# Changes to a nanobody against a Flavobacterium response regulatory domain-containing protein

Target sequence, possibly one domain of the protein: MEVLNKMKKGLVYDNQKYFSRFLKYEFEQEFDFNVCRNFDYFDQKLNDYSVIIFVIYSEDEIFDFISVYKKGIPVIVCSFNKIILEKLKKMEDISVLDTSSLRSELIIELRNFFNFSIPQYVQK

Starting nanobody (VHH): EVQLVESGGGQVETGGSLRLSCQASGSILDLLAVAWFRQRPGKEREFVATIIIKYDITTYGSSVKGRFTISRDNAKSTVYLQMNSLKPEDTAVYYCYAIKGLSNSWGQGTQVTVSS

Co-folded model of the target and the binder:
């Protein structure tokens, strides 16, 4: 078994790349992130991932998030858009991240989510 | 698996209105979300509107926001799409789509044609 095979796999939906670059850089020692810009709602390939990070820029992407957040893989939904954040926060059973927060706060919130939600997660 | 039957499609002039219905085989209160998608000629299916059932949260695609309204009637197990101020580019097959737990279902579609 190679050391690289011990990294957890993460799926990032991010159609504009900004937040996925931050994720890849900041958590490179902990996750192998695969970035998807055209999320296939009908594909069952999700079972290989330990976490889904779902970045939403527009209201139509809320439906895409809804299609995956109950599939048994931890999902955190992220947005800069305050209207989208207000809608998502009405949902009691989801993790929501405001990406307009300071970088240090984003790192703390993400690590808290990983610790709570991902079995065998080890901060590095 | 929930069965979905769309109705209410047809032909209408630019500026007109239509209301589409999507009747579900069971209670819509058991569904996570119901959405409308459409497929315009030569294009892929695209999102139109959704309602997240438990929280009554609605969202709309940018091309239809302000003109289309999604709603529901729980007693009739039906979700509606009210389409106002119709344009020729709204011509498409409209599909109802539902999420129930881990499964998804599509309806068969209903044709909407908007003439100039």
């Amino acid at each position: 078994m190679e050391v690289l095979n011990k990294m957890k796999k993460g799926l990032v939906y991010d159609n504009q790349k900004y937040f996925s670059r931050f994720l890849k850089y900041e958590f490179e020692q902990e996750f192998d992130f695969n970035v998807c810009r055209n999320f296939d709602y009908f594909d069952q390939k999700l079972n290989d991932y330990s976490v889904i990070i779902f970045v939403i820029y527009s209201e139509d992407e809320i439906f895409d998030f809804i299609s995956v957040y109950k599939k048994g893989i931890p999902v955190i939904v992220c947005s800069f858009n305050k209207i989208i954040l207000e809608k998502l926060k009405k949902m009691e059973d989801i993790s929501v991240l405001d990406t307009s927060s300071l970088r240090s706060e984003l790192i703390i919130e993400l690590r808290n989510f990983f610790n709570f939600s991902i079995p065998q997660y080890v901060q590095k | 698996e929930v069965q979905l039957v769309e109705s209410g499609g047809g032909q209408v002039e630019t500026g007109g209105s239509l209301r589409l219905s999507c009747q579900a085989s069971g209670s819509i209160l058991d569904l996570l979300a119901v959405a409308w998608f459409r497929q315009r000629p030569g294009k892929e299916r695209e999102f139109v509107a959704t309602i997240i059932i438990k929280y009554d949260i609605t969202t709309y695609g940018s091309s239809v926001k302000g003109r289309f309204t999604i709603s529901r009637d729980n007693a009739k197990s039906t979700v509606y799409l009210q389409m106002n101020s119709l344009k020729p580019e709204d011509t498409a097959v409209y599909y109802c789509y539902a999420i129930k737990g881990l499964s998804n279902s599509w309806g068969q579609g209903t044709q909407v044609t908007v003439s100039s």

The site centers on a target helix carrying hydrophobic I62, F63 and I66 beside acidic E59 and D60. Binder A35, F37, F47, T50, Y97 and I99 surround target F63. The binder's CDR2 also reaches target K87, K90, M91 and E92, where another helix runs into a loop.

Numbering is sequential along each chain, without an antibody scheme. All structures and outcomes here come from a predictive model, and real binding may differ. Each design is built on and compared with the template, the best design so far.

## Design 1: T50S and T59S

Two CDR2 threonines each lose a methyl group. Binder T50 rests against target F63, and T59 against target E59 and I62. Predicted binding is improved, and this design becomes the template.

S50 keeps its contact, while S59 retains only target E59. Binder A33 now meets target F63, and the backbone of binder Y60 hydrogen-bonds to target E59. The smaller side chains may let the binder settle closer.

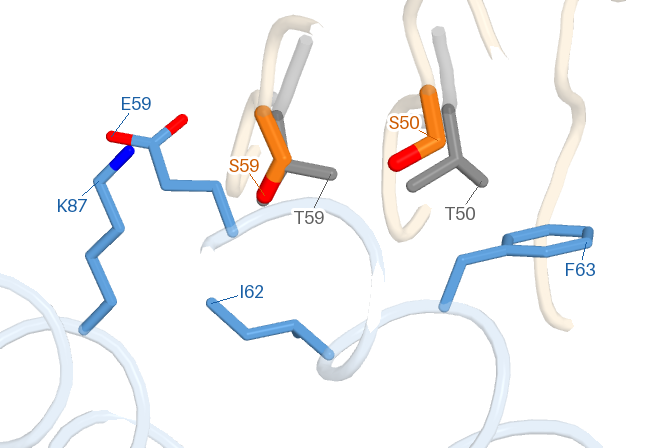
T59S and T50S, with old side chains gray, new ones orange, and target E59, I62, F63 and K87 blue. These views use one predicted model apiece and draw its polar contacts as dashes; the text follows the consensus of the predictions, so the two can differ.

## Design 2: L32Y and S59T

Binder L32, in CDR1, touches target I66, Y69 and K70, while S59 lies against target E59. The pair of changes is computed to be strongly unfavorable.

Y32 reaches only target I66, T59 trades target E59 for I62, and binder F37 picks up target Y41. Tyrosine may fit poorly, but an earlier change is also being undone.

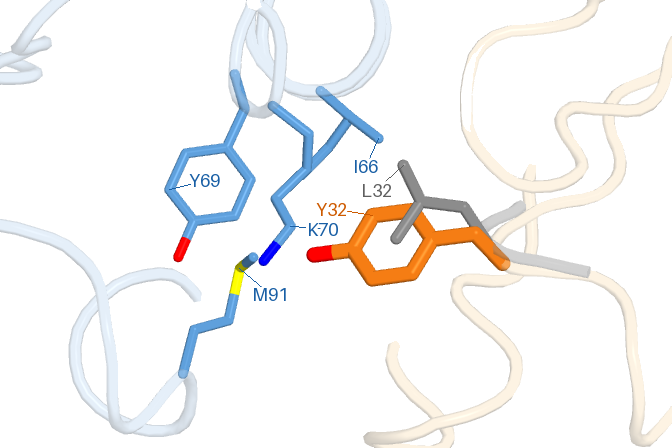
L32Y beside target I66, Y69, K70 and M91.

## Design 3: Y55Q and I99Y

Binder Y55, in CDR2, lies on target K90 and M91 and hydrogen-bonds to the E92 backbone. In CDR3, I99 contacts target F63 and S67. By the model, this design is far less likely to bind.

No reliable pose emerges, so contacts cannot explain the result.

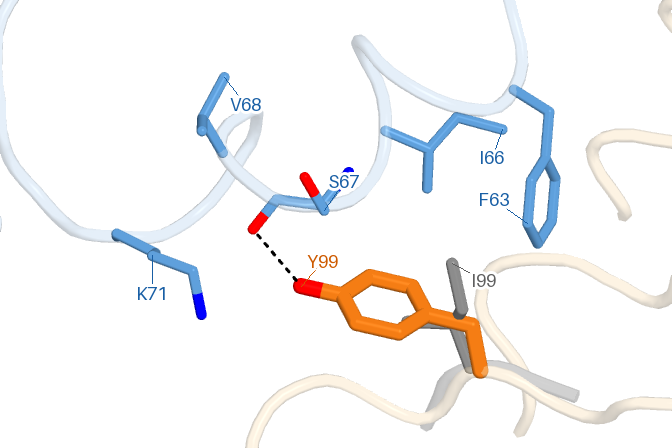
I99Y with target F63, I66, S67, V68 and K71.

## Design 4: L32Y and S50T

Tyrosine again replaces the leucine touching target I66, Y69 and K70, while the serine on target F63 reverts to threonine. Predicted binding is sharply reduced.

Y32 keeps only target I66. T50 still meets target F63, but the contacts that binder A33 and Y60 gained in design 1 disappear. Designs 2 and 4 cast suspicion on L32Y without isolating it.

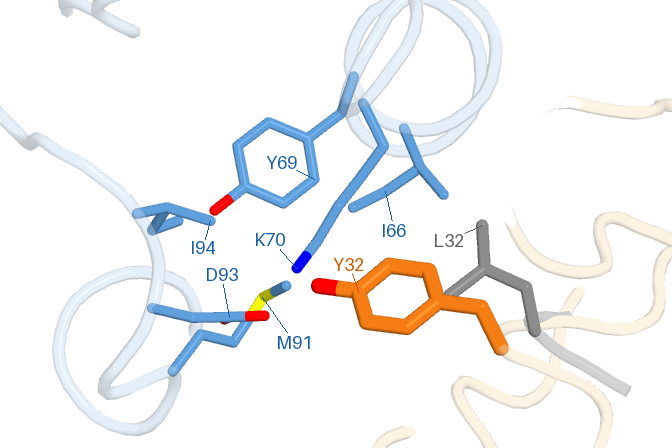
L32Y near target I66, Y69, K70, M91, D93 and I94.

## Design 5: K54H and I57S

In CDR2, K54 only grazes target E92, whereas I57 nestles among target K87, K90 and M91. The result is expected to be a much weaker binder.

Neither new residue holds a lasting contact, and binder Y60 loses its hydrogen bond. I57S is the likelier cause, since serine is too small and polar to cover methionine and the lysines' carbon chains.

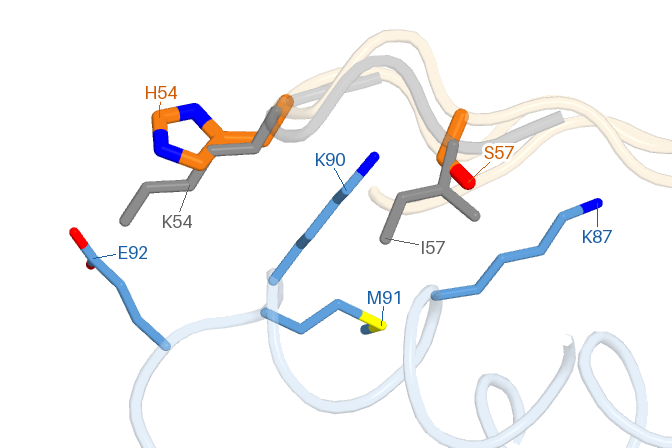
I57S and K54H with target K87, K90, M91 and E92.

## Design 6: L32G and S59G

Glycines remove the binder's L32 side chain from target I66, Y69 and K70, and its S59 side chain from target E59. This is predicted to be harmful.

G32 makes no consistent contact, and G59 merely brushes target E59 and K87. Lost packing and a more flexible backbone could both contribute.

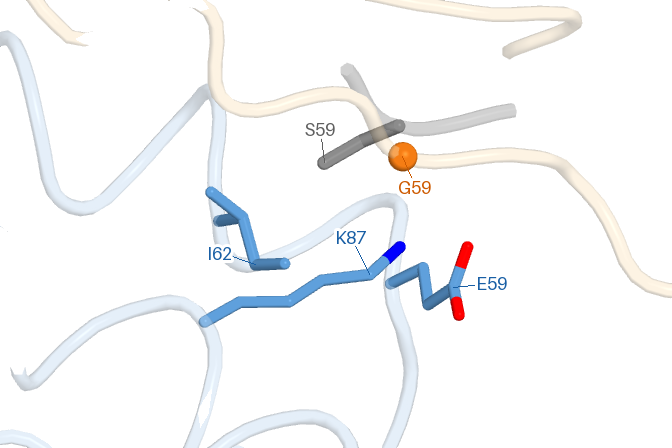
S59G beside target E59, I62 and K87.

## Design 7: S50A and L102H

Binder S50 touches target F63, and L102, in CDR3, leans on target K71. With both changed, predicted binding is reduced.

Both contacts persist, and H102 adds hydrogen bonds with the target's K70 backbone and K71. The contacts do not explain the decline, though exposed hydrogen bonds often add little because they replace bonds to water.

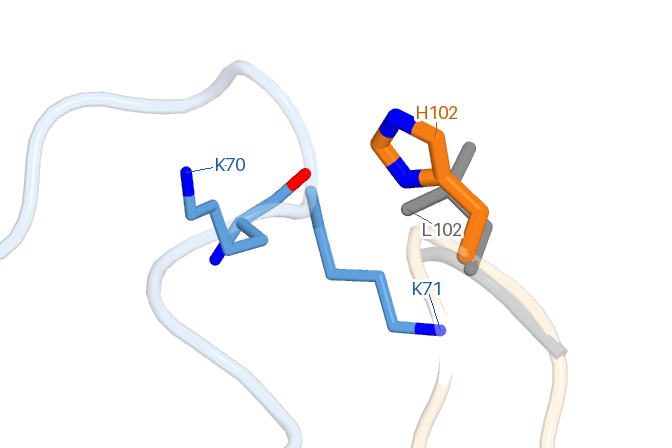
L102H next to target K70 and K71.

## Design 8: I52M and Y55M

Methionines replace binder I52, which sits on target I66, and binder Y55, which engages target K90, M91 and the E92 backbone. The combination is computed to be highly unfavorable.

M52 spreads over target I66, Y69 and M91, and binder L102 gains a backbone hydrogen bond to target K71, but M55 retains only target M91. Exchanging shaped side chains for flexible ones may cost more than the added contacts return.

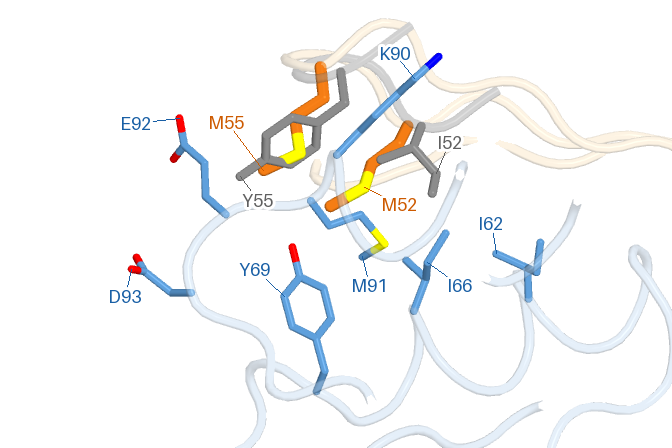
Y55M and I52M among target I62, I66, Y69, K90, M91, E92 and D93.

## Design 9: S59L and Y97N

Binder S59 touches only target E59, and Y97, in CDR3, lies against target F63. This design is expected to be a stronger binder and becomes the template, carrying T50S along.

L59 spans target E59, I62 and F63, while N97 hardly reaches F63. Binder A33 leaves target F63, and binder Y55 loses target K90 and its hydrogen bond to E92. Leucine's nonpolar coverage of the helix plausibly outweighs these losses, though neither change is tested alone.

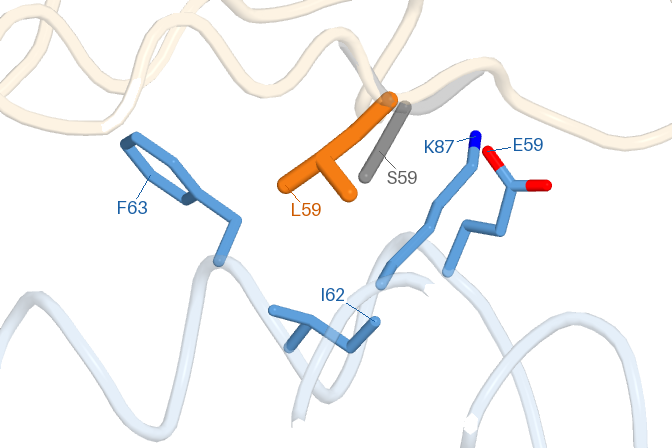
S59L with target E59, I62, F63 and K87.

## Design 10: Y55I and L102Q

In the new template, binder Y55 contacts target M91, and L102 contacts target K70. Changing both is predicted to be very harmful.

I55 stays on target M91, Q102 shifts to target K71, and binder A33 regains target F63. Binder I57 loses target M91, suggesting that a branched residue at 55 may disturb nearby packing.

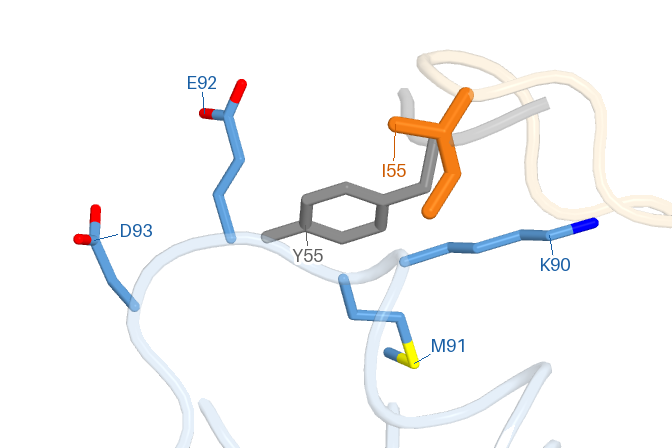
Y55I near target K90, M91, E92 and D93.

## Design 11: N97Y and L102D

Binder N97, at the fringe of target F63, reverts to tyrosine, and aspartate replaces the leucine on target K70. Predicted binding is essentially unchanged, and the template stays.

Y97 lies against target F63 again, while D102 has no stable partner. Either both positions matter little or the effects cancel. The first reading would point to L59 as the source of design 9's gain.

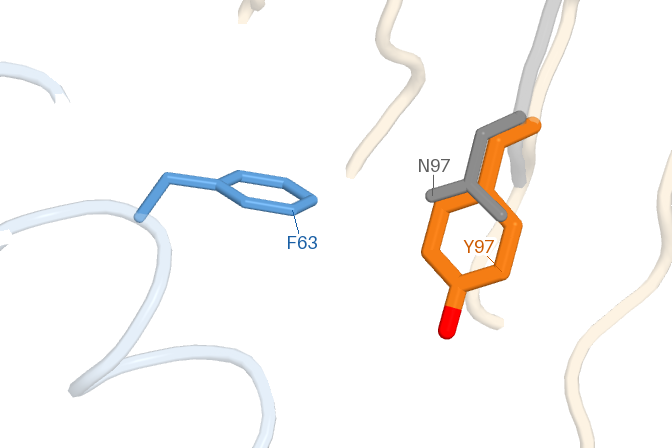
N97Y beside target F63.

## Design 12: S50Y and L59D

Binder S50 meets target F63, and L59 covers target E59, I62 and F63. With a ring and an acid in their places, the model makes binding far less likely.

Y50 contacts target I62 and F63 and hydrogen-bonds to the E59 backbone. D59 forms a salt bridge with target K87 but sits against the negative target E59. Despite further gains, including a salt bridge from binder K54 to target E92, binder L32, F47 and Y60 lose target I66, F63 and E59, respectively. Crowding and charge repulsion are both plausible causes.

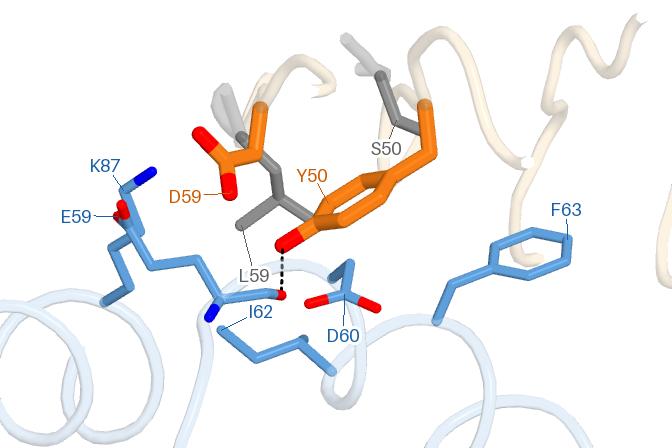
L59D and S50Y with target E59, D60, I62, F63 and K87.

## Design 13: L32W and I57Q

Binder L32 rests on target I66, and I57 on target K87, K90 and M91. The changes are computed to be roughly neutral and are not carried forward.

The binder, however, adopts a different pose. W32 hydrogen-bonds to target E109 and lies against it, N112, F113 and F116, while Q57 bonds to the backbone of target I94 and V96. This says little about whether the original site tolerates either change.

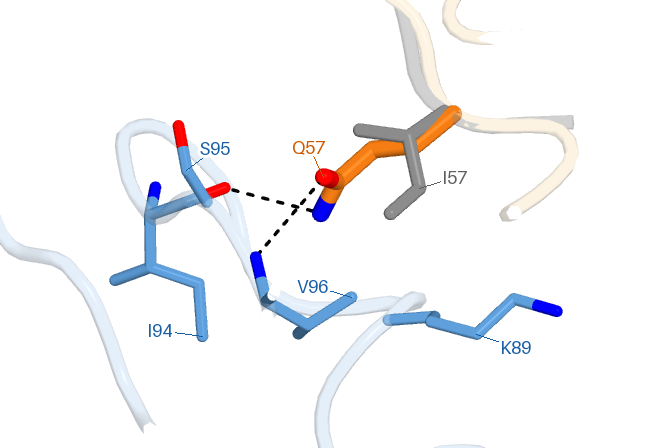
I57Q, with the old binder laid onto the new pose, near target K89, I94, S95 and V96.

## Design 14: L32T and L59Q

Polar residues replace two binder leucines: L32 on target I66, and L59 on target E59, I62 and F63. Predicted binding falls steeply.

T32 keeps target I66, but Q59 misses target F63. Binder I57 also loses target M91, although binder A33 and L102 pick up target F63 and K71, respectively. An amide probably suits this hydrophobic helix face less well than leucine.

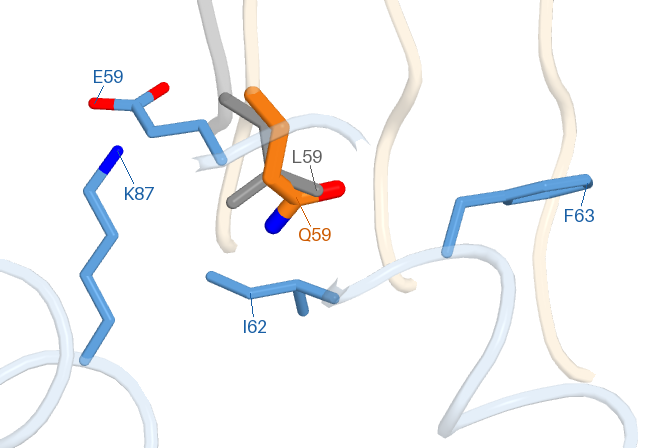
L59Q beside target E59, I62, F63 and K87.

## Design 15: S50N and I99L

Binder S50 and I99 both touch target F63, and I99 also meets target S67. A much weaker binder is expected from these changes.

N50 scarcely reaches target F63, L99 sits on target I66 and S67, and binder L59 loses F63 too. Binder L32 and Y55 recover earlier contacts, which apparently cannot offset looser packing around that ring.

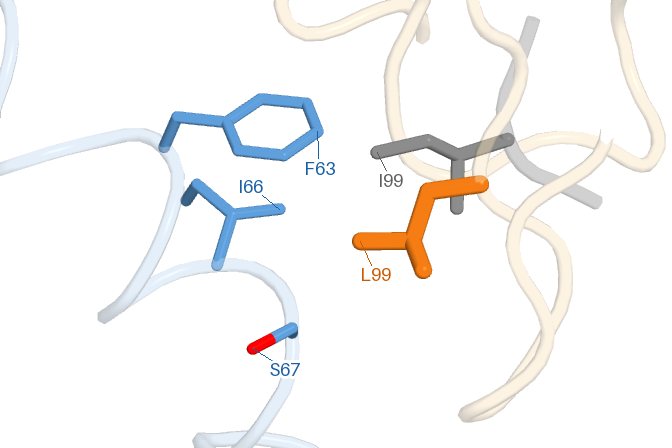
I99L with target F63, I66 and S67.

## Design 16: I52V and Y55R

Binder I52 lies on target I66, and Y55 on target M91. The changed design is less likely to bind, by the model.

V52 keeps its contact, while R55 leaves target M91 for a salt bridge with target E92. A charge pair at the rim may not repay the lost nonpolar packing, and the shorter valine could share the cost.

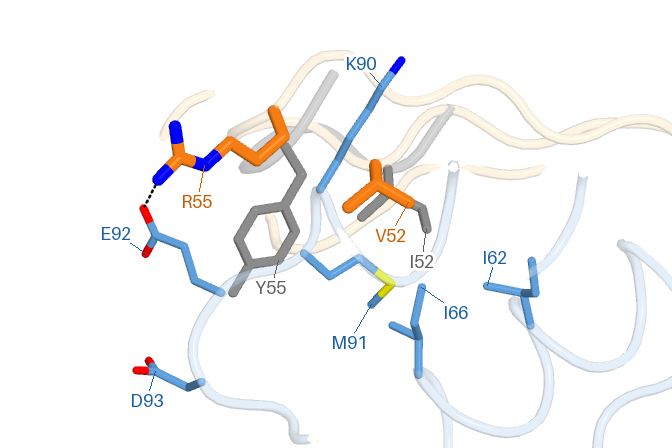
Y55R and I52V among target I62, I66, K90, M91, E92 and D93.

## Design 17: Y55N and I57P

Binder Y55 and I57 share target M91, and I57 also contacts target K87 and K90. These changes are predicted to be severely harmful.

N55 hydrogen-bonds to the backbone of target K90, the only residue P57 still touches. Binder A33, I52 and K54 gain contacts, but binder L32 loses target I66. Proline may reshape CDR2 while covering less of the patch.

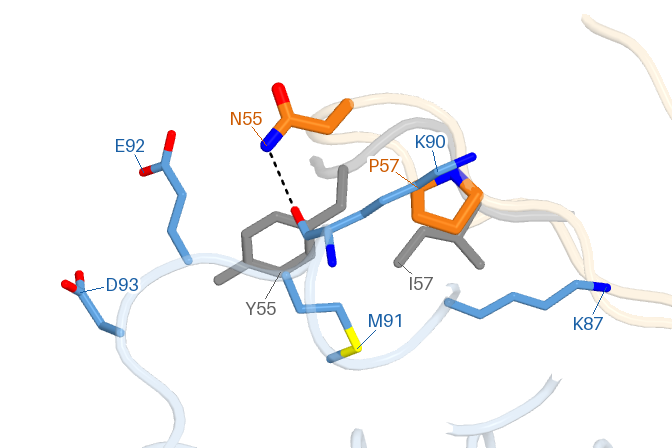
I57P and Y55N near target K87, K90, M91, E92 and D93.

## The final design and what the target wants

Design 9 is the best overall. It differs from the start by T50S, T59L and Y97N, has a confidently modelled interface, and is expected to be a much stronger binder.

Final sequence: EVQLVESGGGQVETGGSLRLSCQASGSILDLLAVAWFRQRPGKEREFVASIIIKYDITLYGSSVKGRFTISRDNAKSTVYLQMNSLKPEDTAVYYCNAIKGLSNSWGQGTQVTVSS

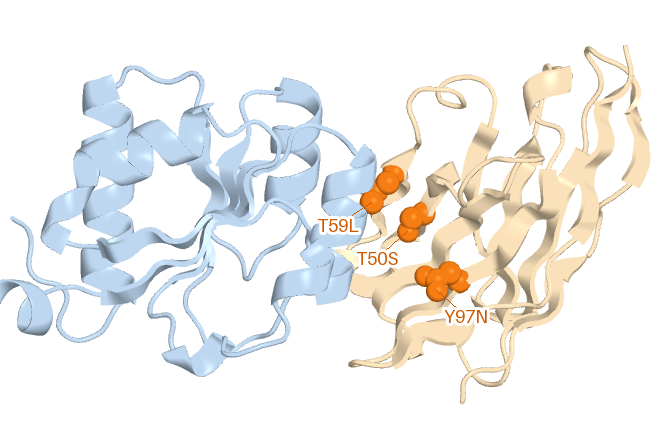
The final complex, with the target pale blue, the binder pale orange, and side chains that differ from the start as orange spheres.

The predictions favor a close hydrophobic enclosure of target F63, built from binder A35, F37, F47, L59 and I99, with a small serine at 50. Leucine at binder 59 also covers target I62, and aliphatic L32 and I52 cover target I66. On the neighboring patch, the preferred binder residues are aromatic Y55 against target M91 and nonpolar I57 among target K87, K90 and M91.

Polar contacts border this core. The backbones of binder T58 and Y60 hydrogen-bond to target K87 and E59, respectively, and binder K65 forms a salt bridge with target E59, despite lying near the positive target K87. Binder positions 97 and 102 may be more forgiving.

The predictions disfavor designs with larger residues at binder 50, aspartate or glutamine at 59, serine or proline at 57, tyrosine, glycine or threonine at 32, or any tested replacement of I52, Y55 or I99. Because the changes come in pairs, each preference remains an inference. Overall, they favor preserving nonpolar packing on target F63, I66 and M91 over trading it for extra hydrogen bonds or salt bridges.